# Fitting an antibody around an arginine on a thioredoxin-like fold

An arginine sits in a surface loop of a thioredoxin-like fold domain-containing protein from Pelotomaculum, its long, charged side chain next to an oily leucine. This loop and its surroundings were the site for an antibody Fv. Every structure and outcome here was computed, not measured, and may be mistaken.

Target sequence: MDIKVMGAGCAKCNKLEQMVMEVLADLNERVNVSHVRDFKEIASYGILRTPALIINGQVKLTGMVPPKEKLKEIITSEMTKRG

Starting antibody: VH: QVQLPESGPRLVKPSETLSLTCSVSGESISNEYNLWTWIRQHPGKGLEWIGNILGTGVTAYSPSLKTRLTISIDTSKNQFYLRLNSATAADTAVYYCAREQSYNPERPGDDLVMRVWGQGTTVTVSS VL: DIVMTQSPLSLPVTPGEPASISCRSSQSLLDDDILVDHDWYLQKPGQSPQLLIYLDSNRESGVPDRFSGSGSGTYFTLKISRVEAEDVGVYYCMQAFGQTLTFGQGTKVEIK

A model of the two together, with the target as the first chain:
Amino acid sequence: MDIKVMGAGCAKCNKLEQMVMEVLADLNERVNVSHVRDFKEIASYGILRTPALIINGQVKLTGMVPPKEKLKEIITSEMTKRG
Amino acid sequence: QVQLPESGPRLVKPSETLSLTCSVSGESISNEYNLWTWIRQHPGKGLEWIGNILGTGVTAYSPSLKTRLTISIDTSKNQFYLRLNSATAADTAVYYCAREQSYNPERPGDDLVMRVWGQGTTVTVSS
Amino acid sequence: DIVMTQSPLSLPVTPGEPASISCRSSQSLLDDDILVDHDWYLQKPGQSPQLLIYLDSNRESGVPDRFSGSGSGTYFTLKISRVEAEDVGVYYCMQAFGQTLTFGQGTKVEIK
């Protein structure tokens, strides 16, 4: 599982990354999370608004930081797609 | 000092294409963190976001308009454009262009603000 | 479909009195802890809209300190502590959701 948080180091970008780490800790998962700041890479995903969450190369959300419970649902859903 | 004059025909016939130009001065349209934005305002009504375009050509469109809408950019002319096909009387409005920032390196934060607006241009769709 | 509900839509005010305008997204599942950008714009008669408040509570340069923004999630409030005659116009909230922007319907503020 590959998780990317995209944005230019903004407060919401940092908050989203923090929440991802909290959810992974709650799930007892050790997953590397990277923070992508390069605008060409961000734009290559069709992303116009940050922060964005990318899991396994797929855009899961843009332009917001969801409630923690919603973020947990997103991450859990992606974990169960690989049997 | 950034200015965004809108231009184009003031009268469009029904079923024809509404086409507008926003000319950007005082800044390069290729700025990697700016979104070049179209907004309209119907007579006696509020503001409606139409869509925007990044300097690279990546777009986002209002869901209600996207089937008729094209926003494009010409970096060599420092201009971006609105095309709205199959115009109807419901498209009569004042059309604004605006500069939207999704990142400002001089103000590191989650800014999504429209500080710079054009003066607006009235387009009437009527026979 | 996200709708921004702005209240009130018409606000006659007496100079010197406080005024308050609210804005709420129809996206109710996200309105408690969601973090989104929230702006307030003023359109004075015959003018283009101008930015007043961005990112919850930040005043744009040149905006008087009688204007303040507050709130979180998808619910935000603009307050004017003491209304002045130059504050007349239509006030719009704006929020971004995903890759789209949505404006409220506007609140027309006028002197009674």

Numbering runs sequentially along each chain, not by an antibody scheme. Antibody residues are labelled heavy or light, and all others are the target's. Each trial was compared with the parent, the best design up to that point.

At the start, the arginine, Arg49, formed a salt bridge with heavy Glu100. Heavy Leu35, Leu54 and Val58 gathered around the target's Leu48, while CDR-L1 lay across Lys12, Met64 and Val65.

## CDR-H3 and the light-chain loops

The first trial, heavy D110L, replaced a CDR-H3 aspartate that had no lasting contact with the target. Computed binding stayed about level, and the swap was not kept. The leucine reached Ala8 and Thr50, but touching them brought no apparent benefit.

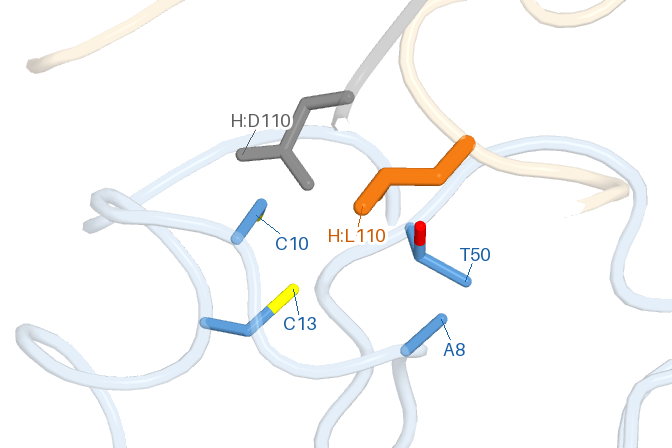
Heavy D110L, with the old side chain in gray, the new one in orange, and target Ala8, Cys10, Cys13 and Thr50 in blue. Here and below, any dashes link polar atoms that lie close in one sampled model; the text goes by what most predictions agree on, which may be fewer bonds.

Light D37L/G98Y changed an aspartate that formed a salt bridge with Lys12 and a glycine that grazed Arg49, Thr62 and Gly63. The pair ranked far lower. No reliable bound arrangement emerged. Losing the charge pair could have been costly, as could fitting a ring into a glycine's space, but the trial did not separate the two.

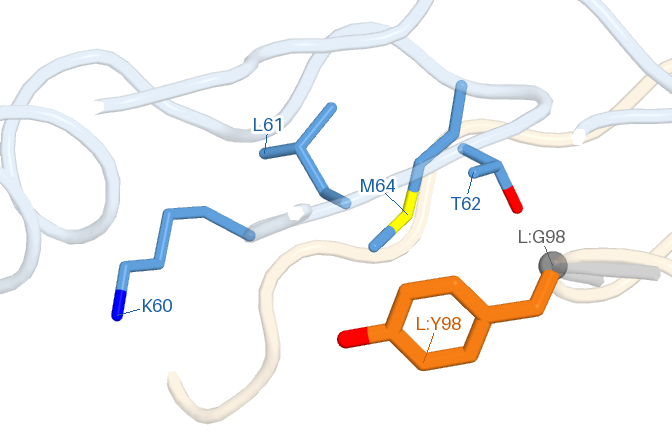
Light G98Y with target Lys60, Leu61, Thr62 and Met64.

Next came heavy D110E/light L29I, lengthening the unengaged aspartate and reshaping a leucine that brushed Pro67. Predicted binding was essentially unchanged, so the starting design remained the parent. Neither new side chain held a contact, which probably explains the indifference.

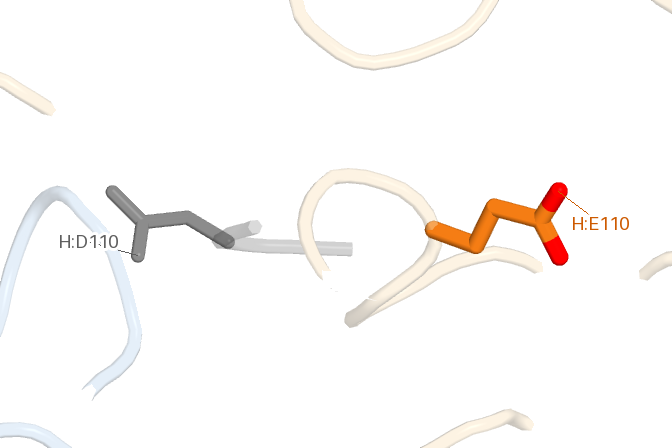
Heavy D110E, with no target residue near enough to draw.

In heavy E32R/light L35I, the original glutamate rested against Phe39. The leucine lay against Lys12, Lys15 and Val65, sharing a backbone hydrogen bond with the last. The result was a large predicted loss, and the antibody could not be placed with confidence. Isoleucine branches close to the backbone and might have disturbed that bond, though the charge reversal could equally have been responsible.

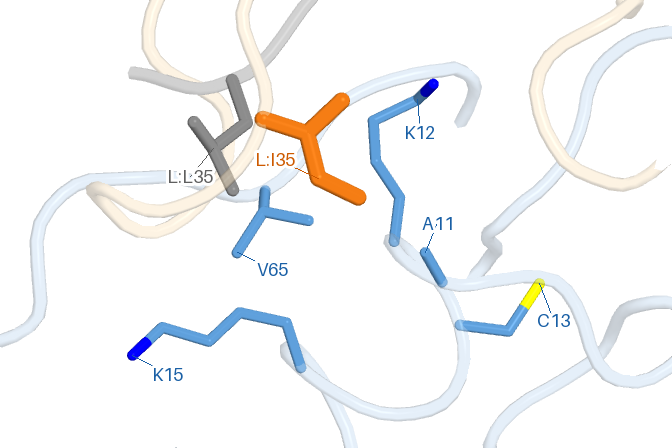
Light L35I near target Lys12, Lys15 and Val65.

## The heavy chain around Phe39 and Leu48

Heavy T56V altered a CDR-H2 threonine in glancing contact with Ala43. Computed binding went up, and this design became the parent. The valine touched Ala43 just as lightly, while in CDR-H3 heavy Tyr103 gained contact with Gly9 and heavy Pro105 with Ala8. A methyl in place of a hydroxyl may suit this nonpolar spot, but the local contacts do not explain the gain.

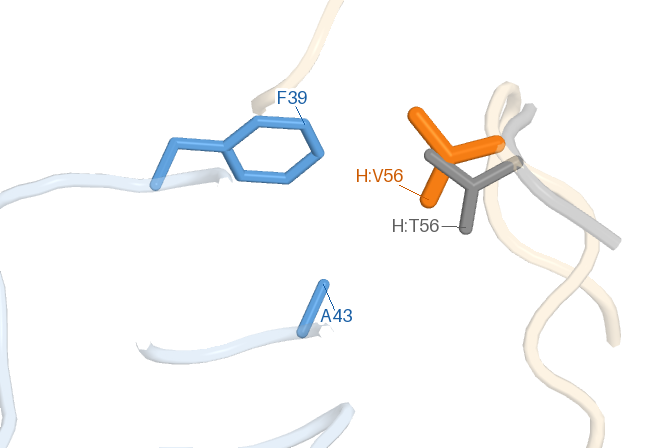
Heavy T56V beside target Phe39 and Ala43.

Heavy G109L/light F97I involved a CDR-H3 glycine with no settled contact and a CDR-L3 phenylalanine lying against Met64. Together they were predicted to improve binding, and both joined heavy T56V in the parent.

Light Ile97 stayed against Met64. Heavy Leu109 nestled against Phe39 and Leu48, and its backbone hydrogen-bonded to Thr50. Elsewhere, heavy Asp110 met Cys10 and light Gly98 formed a backbone hydrogen bond with Thr62, while heavy Tyr103 left Ala8 and Gly9 and heavy Val58 left Ala43. Covering hydrophobic surface while pairing backbones is a plausible source of the gain, although neither swap was tested alone.

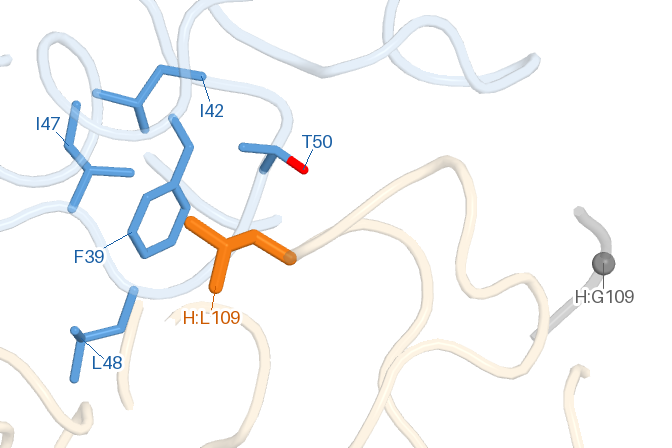
Heavy G109L among target Phe39, Ile42, Ile47, Leu48 and Thr50.

Heavy V58A shortened a CDR-H2 valine that touched Gly46 and Leu48. It was computed to be unfavorable. Alanine kept only Leu48, and heavy Leu109 lost Phe39, Leu48 and its backbone pairing with Thr50, as heavy Tyr103 settled along Ala8 to Cys10. The valine's bulk may have helped seat the target against CDR-H3.

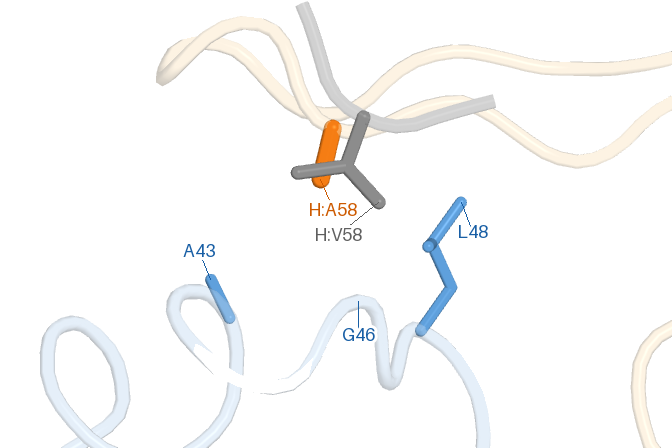
Heavy V58A with target Ala43, Gly46 and Leu48.

## Along the Arg49 loop

Heavy Y33F/L112G removed the hydroxyl from a tyrosine touching Phe39 and the whole side chain from a leucine lying against Arg49. Computed binding went down. The phenylalanine made no consistent contact, the glycine only skimmed Arg49, and heavy Leu109 again came away from Phe39 and Leu48. Either swap could have loosened the fit.

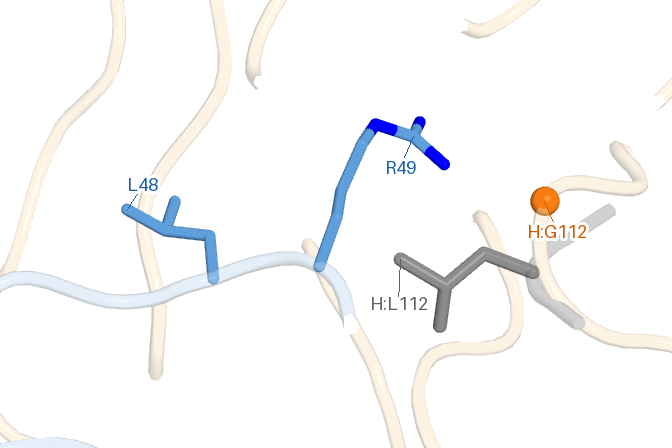
Heavy L112G beside target Leu48 and Arg49.

Heavy L112D changed that same leucine alone, putting a negative charge beside Arg49. The variant ranked lower than the parent. A salt bridge to Arg49 did form, but heavy Tyr33 lost Phe39, and heavy Leu109 lost Phe39 and Leu48. Since the arginine already had a partner in heavy Glu100, another charge probably offered too little to repay the lost packing.

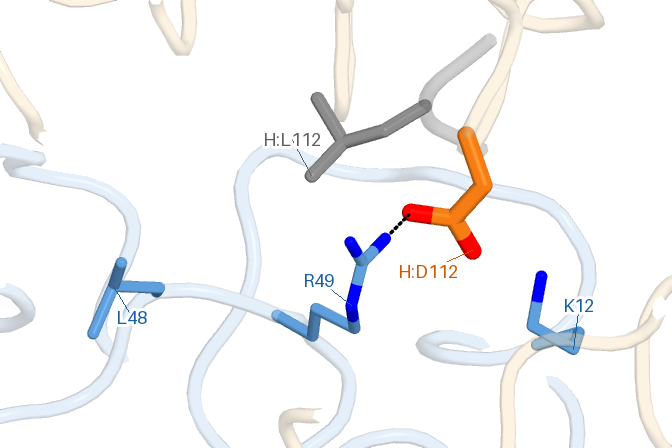
Heavy L112D with target Lys12, Leu48 and Arg49.

Light Q99Y replaced a CDR-L3 glutamine that leaned on Leu48 and hydrogen-bonded to the backbone of Gly46 and Leu48. Computed binding fell sharply. The tyrosine lay against Thr62 instead, and heavy Leu109 lost Leu48 and its hydrogen bonds to Thr50. Glutamine's slim amide seems to have matched the loop's exposed backbone in a way the ring could not.

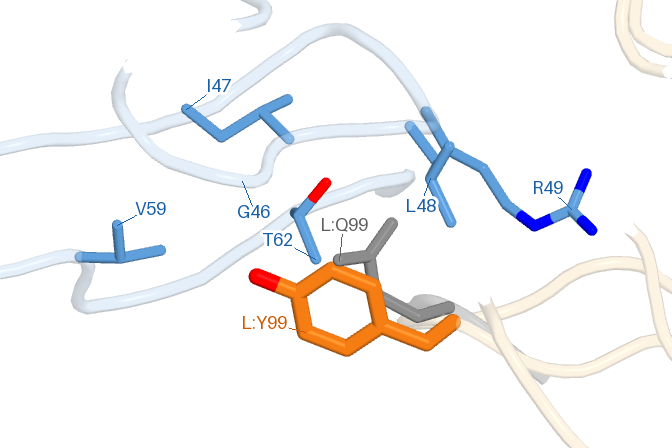
Light Q99Y with target Gly46 through Arg49, Val59 and Thr62.

Heavy L35D put a charge in place of a CDR-H1 leucine that touched Leu48. The prediction hardly moved, and the parent was retained. The aspartate made only faint contact with Leu48, while heavy Val58 picked up Ala43. This part of the packing around Leu48 was apparently dispensable.

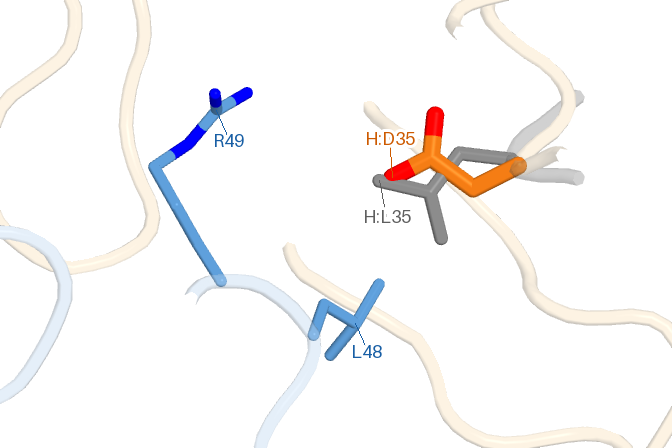
Heavy L35D near target Leu48 and Arg49.

Heavy A60Y/L112Q enlarged an alanine at the fringe of Leu48 and exchanged the leucine against Arg49 for a polar residue. The combination was computed to be strongly unfavorable. The tyrosine settled onto Leu48 and the glutamine hydrogen-bonded to the Thr50 backbone, yet heavy Tyr33 lost Phe39 and heavy Leu109 lost Phe39 and Leu48. The new contacts may have displaced more useful ones, with each swap's share unknown.

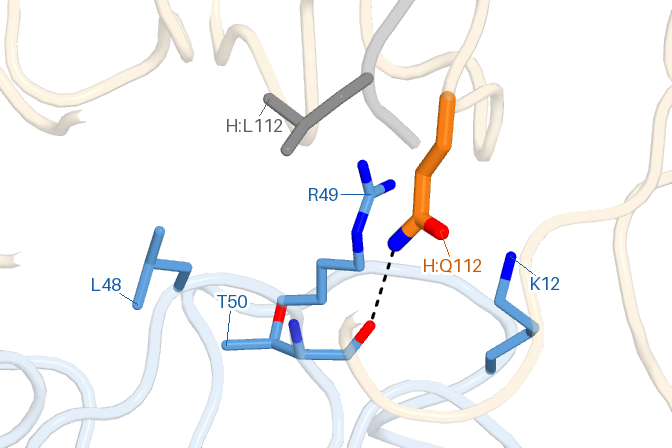
Heavy L112Q with target Lys12, Leu48, Arg49 and Thr50.

## The Met64 side

Light V36N exchanged a CDR-L1 valine resting on Met64 for a polar residue of similar size. The swap was predicted to impair binding. Asparagine found no regular partner, and the antibody shifted on the target, with heavy Tyr33 and heavy Leu109 both leaving Phe39. Nonpolar contact with the methionine likely helped set the antibody's overall position.

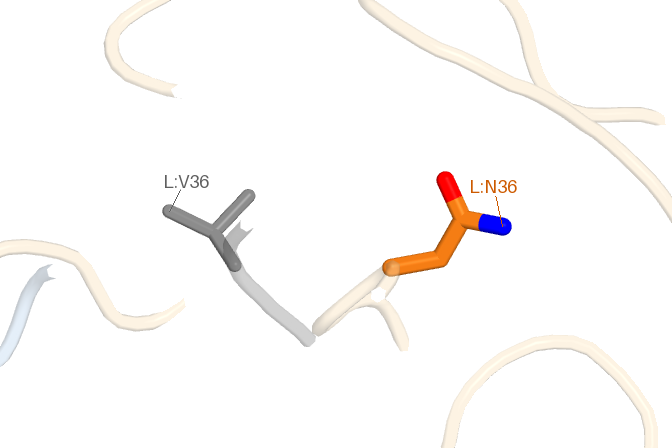
Light V36N, with no target residue within drawing range.

## CDR-H3 between Cys10 and Thr50

Heavy R107P introduced a rigid proline where an arginine touched Ala8 and Cys10. It ranked alongside the parent and was not carried forward. Proline preserved those contacts, suggesting that they needed no positive charge. Heavy Asp110 gained a salt bridge to Lys12 and heavy Pro108 reached Ala8, while heavy Tyr33 lost Phe39.

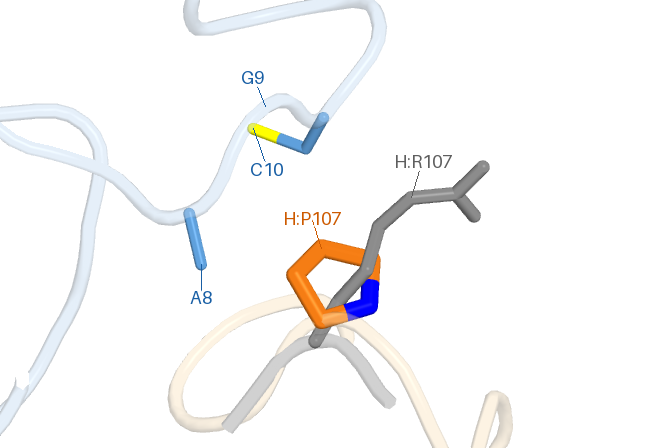
Heavy R107P beside target Ala8, Gly9 and Cys10.

Heavy L35Y/D110Y put tyrosines in place of the leucine against Leu48 and the aspartate that, in this parent, touched Cys10 and hydrogen-bonded to Thr50. A large predicted loss followed. Heavy Tyr35 added a hydrogen bond to the Leu48 backbone, and heavy Tyr110 kept Cys10 but not the bond to Thr50. Heavy Leu112 lost Arg49, light Asp33 lost Pro67, and light Leu35 lost its backbone bond with Val65. One or both rings may have pried apart other regions of the interface.

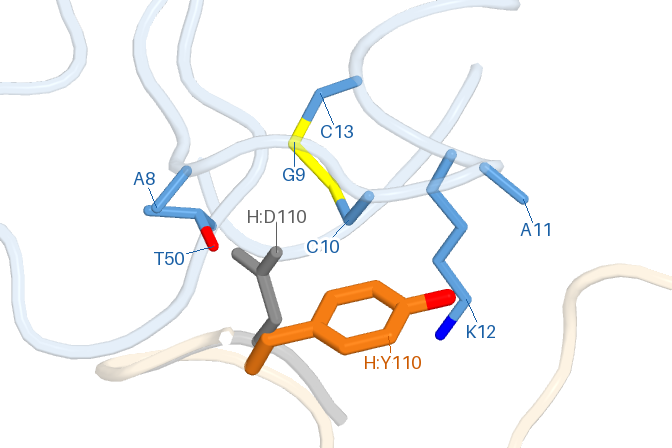
Heavy D110Y with target Ala8 through Cys13 and Thr50.

With heavy L112Y, an aromatic ring took over from the leucine against Arg49. Computed binding went down. The tyrosine kept that contact and added hydrogen bonds to Thr50, but heavy Leu109 lost its own bonds to Thr50 along with its contact with Leu48. The two heavy-chain positions may have competed for the threonine.

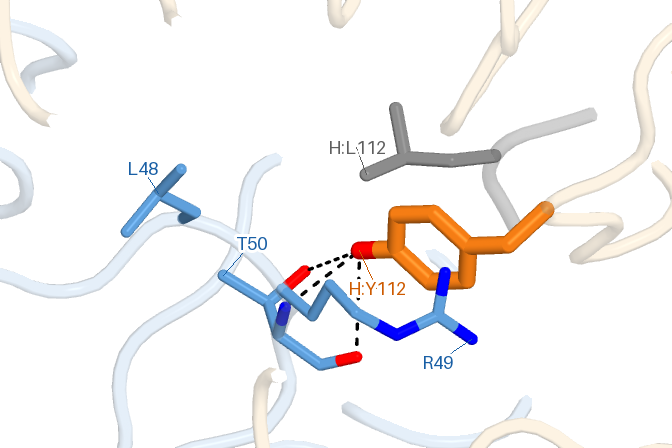
Heavy L112Y near target Leu48, Arg49 and Thr50.

Heavy R107S cut the arginine against Ala8 and Cys10 back to a small polar residue. The swap was predicted to be roughly neutral, and the parent stood. Serine scarcely reached either target residue, so side-chain contact here probably contributed little.

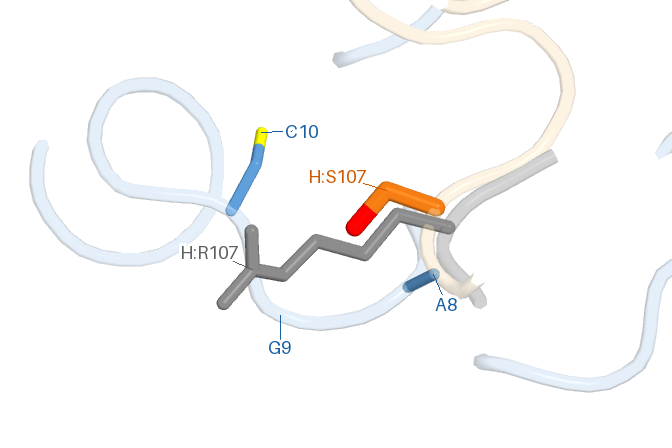
Heavy R107S beside target Ala8, Gly9 and Cys10.

## The whole interface

The best design carried heavy T56V/G109L and light F97I. It ranked far higher than the start, and its interface was predicted with moderate confidence.

Final antibody: VH: QVQLPESGPRLVKPSETLSLTCSVSGESISNEYNLWTWIRQHPGKGLEWIGNILGVGVTAYSPSLKTRLTISIDTSKNQFYLRLNSATAADTAVYYCAREQSYNPERPLDDLVMRVWGQGTTVTVSS VL: DIVMTQSPLSLPVTPGEPASISCRSSQSLLDDDILVDHDWYLQKPGQSPQLLIYLDSNRESGVPDRFSGSGSGTYFTLKISRVEAEDVGVYYCMQAIGQTLTFGQGTKVEIK

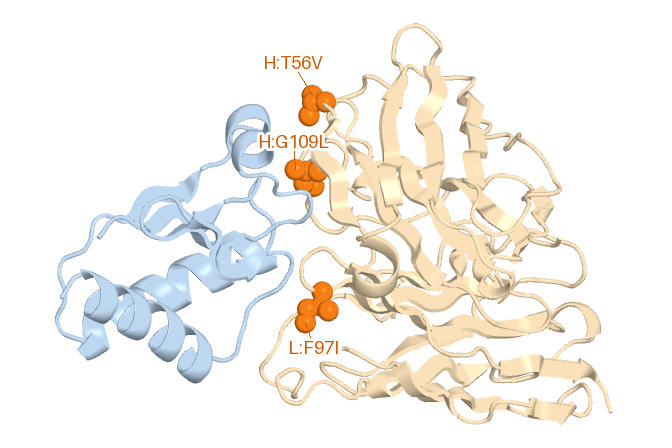
The final complex, with the target in pale blue, the antibody in pale orange, and side chains changed from the start as orange spheres.

The predictions favor a binder that covers Phe39 and Leu48 with nonpolar side chains and pairs with the backbone at Thr50. Heavy Leu109, which arrived together with light Ile97, did both, and most later designs that ranked lower had lost some of its contacts. Nearby, they favor valine over threonine at heavy 56 and over alanine at heavy 58. Along the Arg49 loop, they favor glutamine at light 99 to bond with the backbone, and leucine at heavy 112 against the arginine. Met64 appears to want a nonpolar neighbor such as light Val36.

The best design also kept the salt bridges from heavy Glu100 to Arg49 and light Asp37 to Lys12, and had backbone bonds from light Leu35 to Val65 and light Gly98 to Thr62, though no trial isolated their value. There seems to be more freedom at heavy 107, which tolerated proline and serine, and heavy 35 accepted aspartate.

The predictions argue against crowding this interface with tyrosines, and against trading its nonpolar contacts at heavy 112 or light 36 for polar side chains. A new hydrogen bond or salt bridge did not raise computed binding when it came at the cost of the fit around Phe39, Leu48 and Thr50.